# Shaping a minibinder against 7-carboxy-7-deazaguanine synthase

The target is 7-carboxy-7-deazaguanine synthase from Bacillota.

Target sequence: MPVAYLQEIFSSVQGEGPYVGCRQVFIRFAGCNWCCAYCDTPTEPQPATCVVEKSPGYRDFVNLANPMTPGQVAEIIRQYYNLSWHHSVSLTGGEPLLHTEYIKDLIKHLPSTRRGIFLETNGTLPDRLTEVITGIDIISMDVKLSSATGTPTPWDLHRHFIKVARQRELYVKIVVTAETKVEELQKAGELLQELAPQAVLVLQPVTPNCGVIAPPVSRVLYLQEQALKIIKNVRIIPQTHLMMGQL

Starting binder sequence: GVDLSYYSPDSPYGLSYLVYQASMVAARLRRRRRRRRRSRSSGSSRDRLVLELLLKYGDKAMDMESEELLAFIKKHGLSPEDFYDFLRRQ

None of these binders has been made or tested; all structures and binding effects are computed predictions.

## Helix 1 and the target surface from Trp34 to Pro152

The first variant changes the binder by p.Ala27Leu and p.Arg35Gln. Ala27, in helix 1, rests against target Thr151, while Arg35, in the following loop, forms a salt bridge with target Asp40. The pair is predicted to impair binding severely. No reliable placement on the target emerges, so there are no new contacts to read. Leucine may be too bulky beside Thr151, the salt bridge may be missed, or both. The starting design remains the parent, the best design so far, on which the next variant is built.

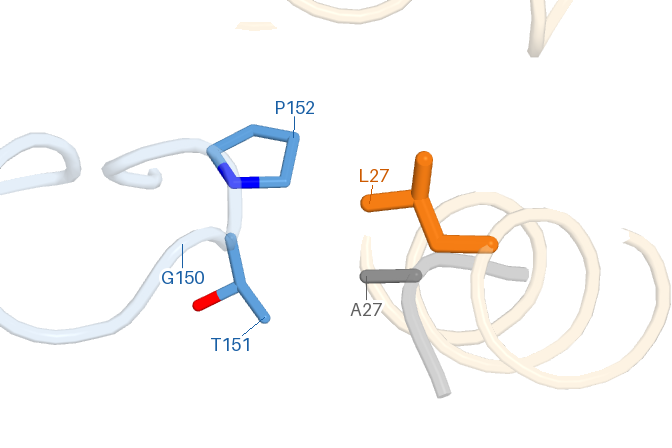
The p.Ala27Leu change near target Gly150, Thr151 and Pro152, with the old side chain gray, the new one orange and target residues blue. In every panel, a dashed line is a polar contact in that particular model; the text counts only contacts that most of the models share.

Next is p.Tyr20Phe. The binder's Tyr20 lies against target Trp34, Thr124, Pro154 and Leu157. What this change does to predicted binding is strengthen it. Phe20 keeps the same partners, while contacts shift around binder Tyr6 and Tyr17. Only a hydroxyl is removed, so this largely nonpolar patch probably prefers a ring with no polar group to pull out of water. This variant becomes the parent.

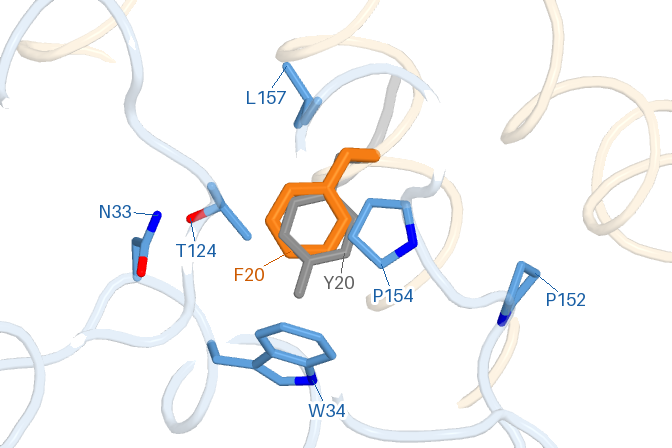
The p.Tyr20Phe change among target Trp34, Thr124, Pro154 and Leu157.

The next variant combines p.Ser23Asn, p.Met24Val and p.Leu53Phe. In the parent, Ser23 touches target Pro152, Met24 touches target Trp34 and Ala37, and Leu53, in helix 2, has no lasting target contact. The predicted effect on the binder's hold: tighter. Asn23 stays on Pro152, Val24 meets target Trp34 and Thr151, and Phe53 remains off the interface. Compact valine may fit better, or phenylalanine may support the binder's fold, but the credit cannot be divided. All three changes are carried forward.

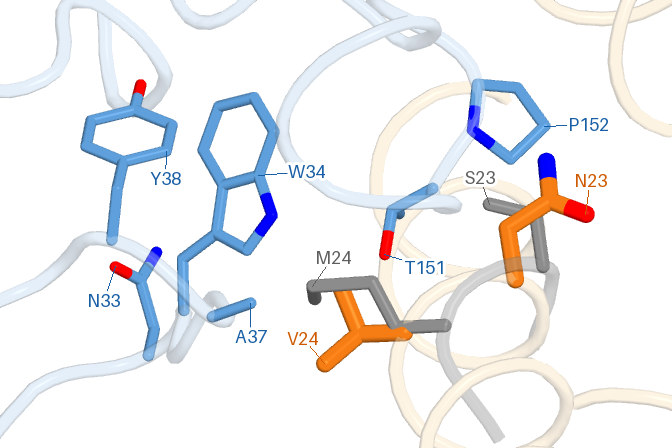
The p.Met24Val and p.Ser23Asn changes with target Trp34, Ala37, Thr151 and Pro152.

Now take p.Ser16Gln with p.Arg36Gly. Ser16 contacts target Leu157, and the loop residue Arg36 has no regular target partner. So changed, the binder is expected to bind about as before. Gln16 keeps the Leu157 contact and adds a hydrogen bond to target Asp156, which may only repay the cost of displacing water and ordering a longer side chain. The parent stays.

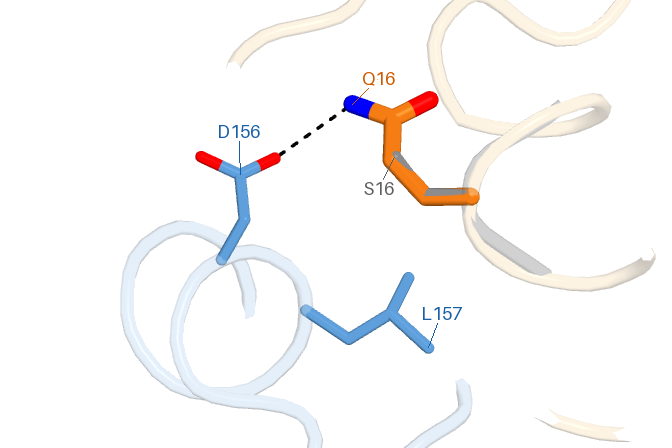
The p.Ser16Gln change beside target Asp156 and Leu157.

Binder Asn23 and Asp59, one from each helix, both touch target Pro152. When p.Asn23Gln and p.Asp59Lys are introduced, the modelled complex is weaker. Both new residues still reach Pro152. Elsewhere, among other shifts, binder Met62 loses target Thr153, and binder Glu65 approaches the like charge of target Asp156. The longer side chains or the charge reversal may unsettle the fit. Neither change is kept.

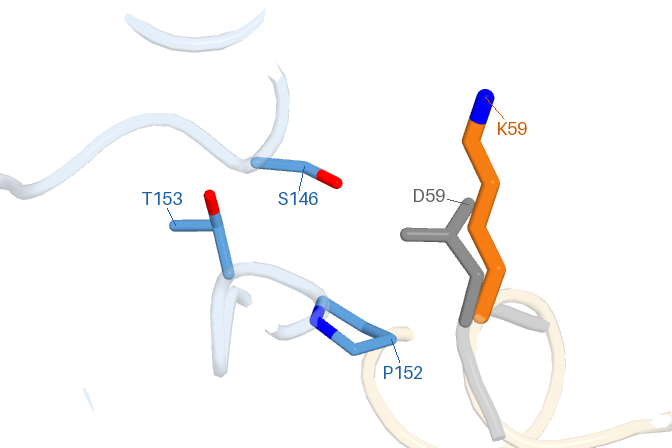
The p.Asp59Lys change near target Ser146, Pro152 and Thr153.

The changes p.Asn23Thr and p.Ala27Asn replace residues that lie against target Pro152 and Thr151, respectively. Compared with the parent, predicted binding is far weaker. Thr23 still meets Pro152, and Asn27 even forms a hydrogen bond to Thr151. Both variants that enlarge Ala27 fare very badly, which suggests limited room there, although each carries a second change. The parent is retained.

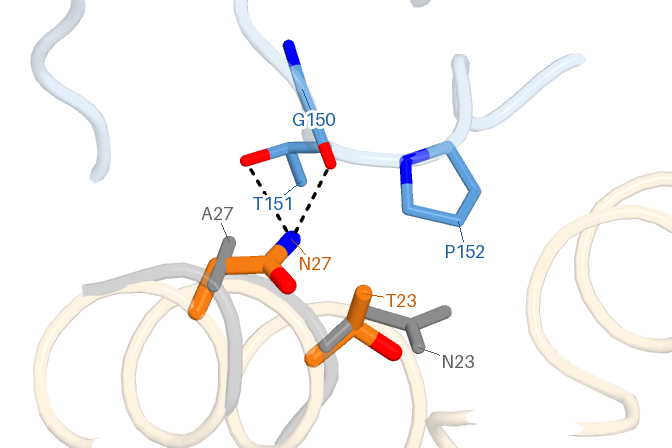
The p.Ala27Asn and p.Asn23Thr changes along target Gly150, Thr151 and Pro152.

## The edges near target Asp156 and Asp40

Consider p.Gly14Leu with p.Glu65Asp. Gly14, in helix 1, makes no persistent target contact, and the loop residue Glu65 only grazes target Asp156. By prediction, the pair improves binding. Leu14 also stays off the target and Asp65 remains marginal, so their own contacts do not explain the gain. Among shifts elsewhere, binder Tyr7 gains target Leu125, and binder Tyr17 gains target Pro126 and Leu157. Replacing a flexible glycine may steady the helix, though that change is not tested alone. Both enter the parent.

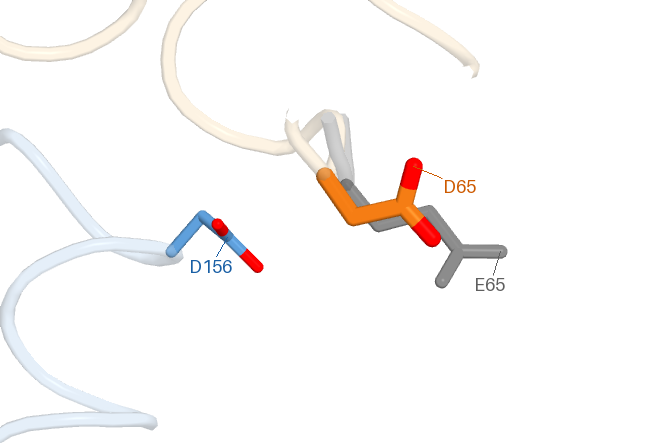
The p.Glu65Asp change next to target Asp156.

The change p.Met62Trp falls in helix 2. Met62 nestles against target Thr153 and Pro154, and its backbone hydrogen-bonds to the backbone of target Trp155 and Asp156. What tryptophan does to computed binding is weaken it greatly. Trp62 adds contact with target Pro152 but loses the backbone bond to Trp155. The bulky ring probably disturbs the close pairing of the main chains. Met62 stays.

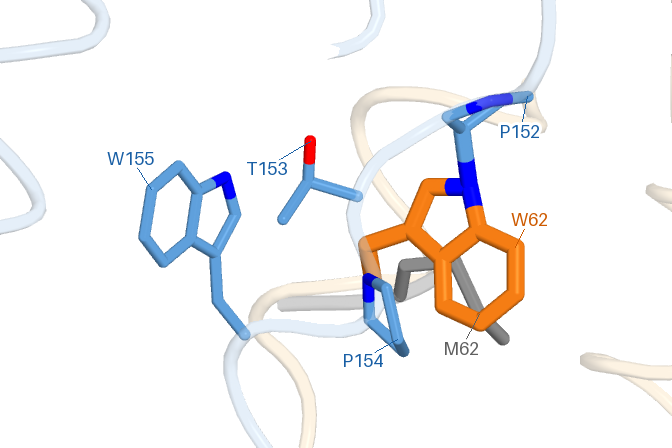
The p.Met62Trp change against target Pro152, Thr153, Pro154 and Trp155.

With p.Arg32Glu, the charge is reversed on a helix 1 residue that only brushes target Asp40. The predicted hold is neither tighter nor looser. Glu32 has no consistent target contact, and the position is probably too peripheral for its charge to matter. The change is not adopted.

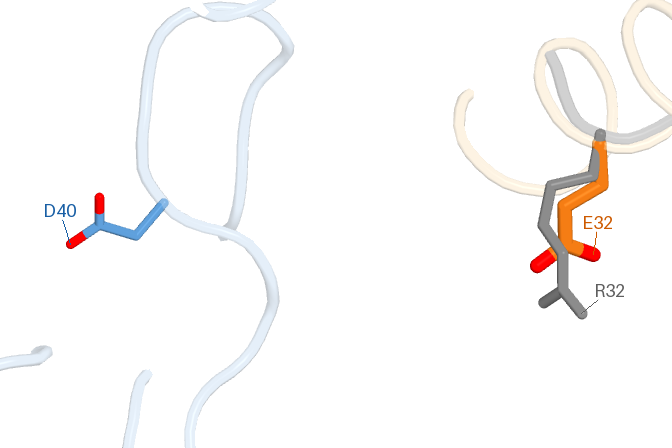
The p.Arg32Glu change with target Asp40.

## Hydrogen bonds to target Asn33 and Asp127

The next pair is p.Gln21Asn and p.Gly58Leu. Gln21 hydrogen-bonds to the backbone of target Asn33, while Gly58 scarcely reaches target Pro152. The binder is now expected to bind less readily. Leu58 settles against Pro152, but Asn21 loses the hydrogen bond. Binder Phe20 also loses target Thr124, and binder Val24 loses target Trp34. The shorter amide may not span the gap, or leucine may push the binder out of position. The parent stands.

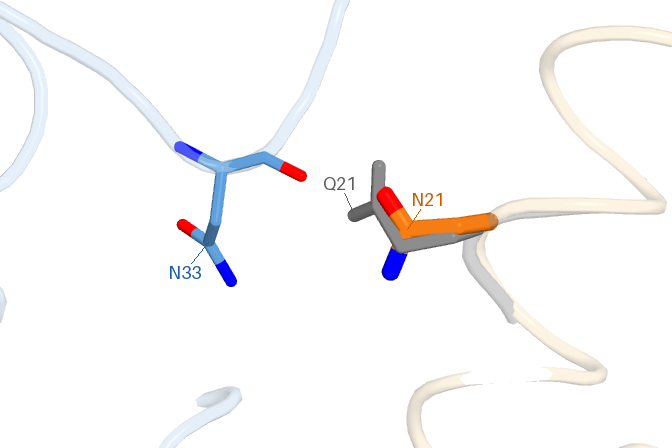
The p.Gln21Asn change beside target Asn33.

Another variant joins p.Tyr17Leu to p.Gly58Met. Tyr17 spreads over target Leu125, Pro126, Asp127 and Leu157 and hydrogen-bonds to Asp127; Gly58 lies just within reach of target Pro152. With both changes introduced, the predicted complex is weaker. Leu17 retains only Leu125 and Leu157, and Met58 contacts Pro152. Losing the ring and hydroxyl is a plausible cause. However, binder Val24 again loses target Trp34, so bulk at position 58 may share the blame. Neither change is carried forward.

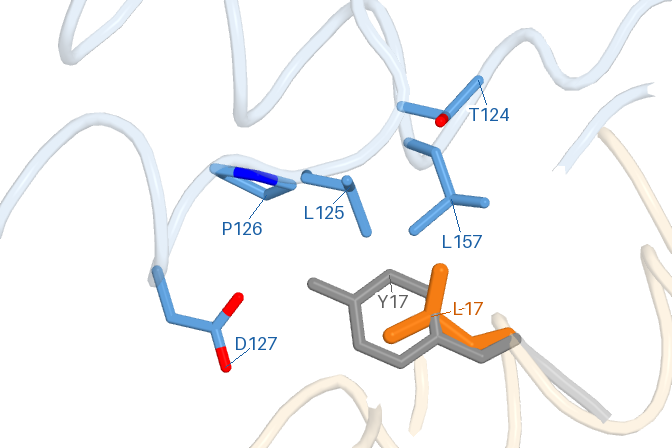
The p.Tyr17Leu change among target Leu125, Pro126, Asp127 and Leu157.

## The binder's N-terminal loop and the far end of helix 1

The changes p.Tyr6Phe and p.Tyr13Phe each remove a hydroxyl. Tyr6 touches target Leu98 and makes a backbone hydrogen bond to target Arg128, while Tyr13 lies over target Pro126, Asp127 and His160. Against the parent, predicted binding is equivalent. These contacts all persist, with Phe6 adding target Asn33 and Phe13 adding target Leu157. Neither hydroxyl seems essential, but the parent keeps its tyrosines.

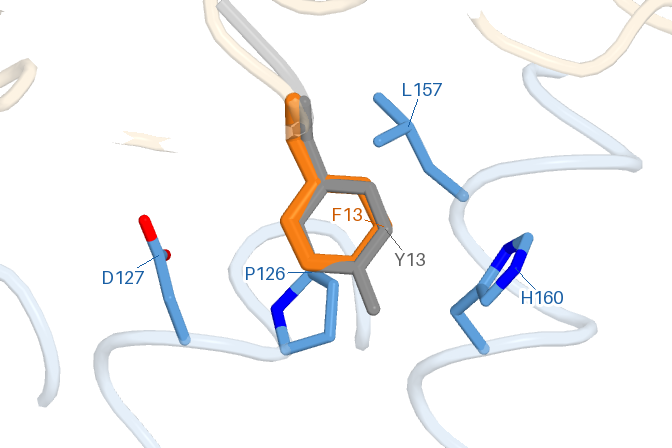
The p.Tyr13Phe change near target Pro126, Asp127, Leu157 and His160.

Next come p.Tyr6Ile, replacing the ring beside target Leu98, and p.Arg30His, replacing a residue that skims target Gly150. Together they are predicted to make no real difference to binding. Ile6 keeps the Leu98 contact and the backbone bond to target Arg128, and His30 has no stable partner. A nonaromatic hydrophobic side chain apparently suffices at position 6. The parent is unchanged.

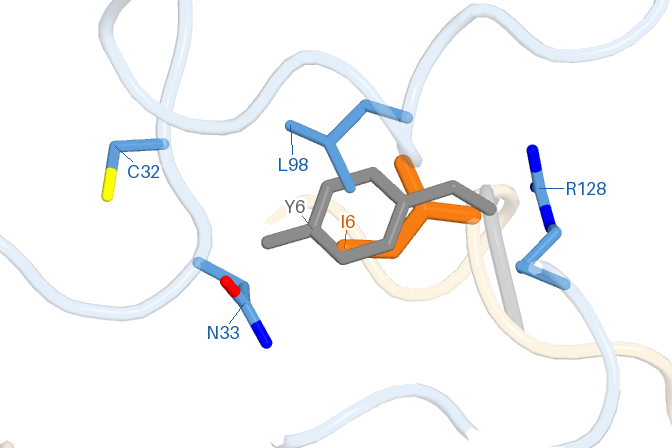
The p.Tyr6Ile change with target Asn33, Leu98 and Arg128.

The pair p.Tyr6Asp and p.Asp65His alters that same neighbor of target Leu98, along with a residue in faint contact with target Asp156. What the pair does to modelled binding is weaken it. Asp6 retains the Leu98 contact and the backbone bond, and His65 meets target Arg159, but binder Tyr17 loses target Pro126 and Leu157. Since phenylalanine and isoleucine are tolerated at position 6, placing a charge against leucine is a likely cost, though His65 may contribute. Both changes are dropped.

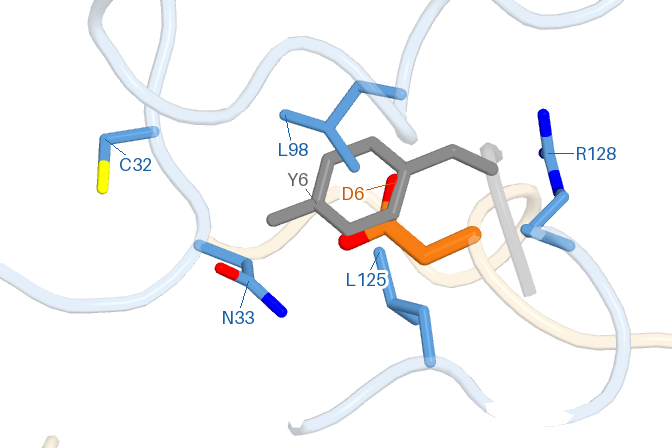
The p.Tyr6Asp change near target Asn33, Leu98, Leu125 and Arg128.

The change p.Arg31Lys preserves a positive charge in helix 1. In the parent, Arg31 leans on target Ala37, hydrogen-bonds to its backbone and forms a salt bridge with target Asp40. The expected effect on the binder's hold: essentially none. Lys31 gives up these interactions and only grazes target Thr149, suggesting that they add little net stability, perhaps because water competes for them. Arg31 stays.

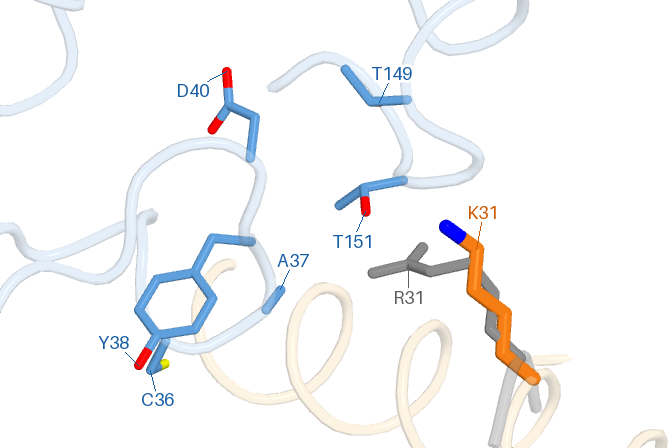
The p.Arg31Lys change with target Ala37, Asp40 and Thr149.

## The whole interface

The best design carries p.Gly14Leu, p.Tyr20Phe, p.Ser23Asn, p.Met24Val, p.Leu53Phe and p.Glu65Asp. It is predicted to bind far better than the starting design, and its interface is modelled with confidence.

Final binder sequence: GVDLSYYSPDSPYLLSYLVFQANVVAARLRRRRRRRRRSRSSGSSRDRLVLEFLLKYGDKAMDMDSEELLAFIKKHGLSPEDFYDFLRRQ

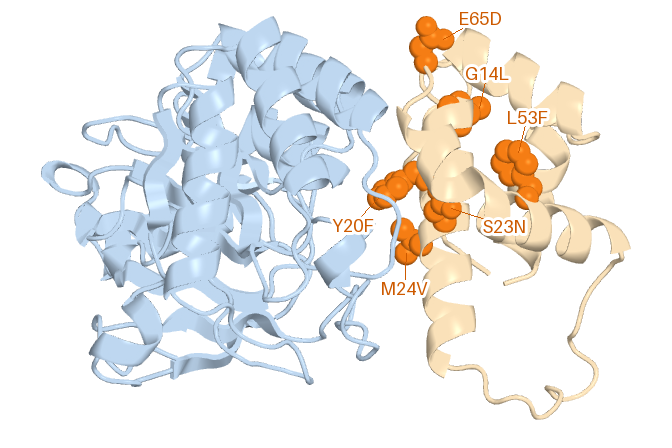
The final complex, with the target pale blue, the binder pale orange and the side chains that differ from the start as orange spheres.

The predictions favor a binder whose helix 1 covers the target's nonpolar surface around Trp34, Leu125, Pro154 and Leu157. The clearest preferences, each from a single change, are phenylalanine over tyrosine at binder position 20 and methionine over tryptophan at 62, where the binder's backbone pairs with target Trp155 and Asp156.

With less certainty, the combined changes point to binder tyrosine at 17 to reach target Asp127, glutamine at 21 to reach the backbone of target Asn33, and a hydrophobic residue at 6 beside target Leu98. Binder Asn23, Val24 and Phe53 are favored as a group, as are Leu14 and Asp65. The substitutions tried at binder positions 13, 16, 30, 31, 32 and 36 appear to matter little.

The predictions argue against enlarging binder Ala27 or Gly58, placing a negative charge at 6, or combining glutamine at 23 with lysine at 59. Along the target loop from Thr151 to Pro154, they favor modestly sized side chains that preserve the backbone pairing and the fit of helix 1, even where a larger residue would add a contact.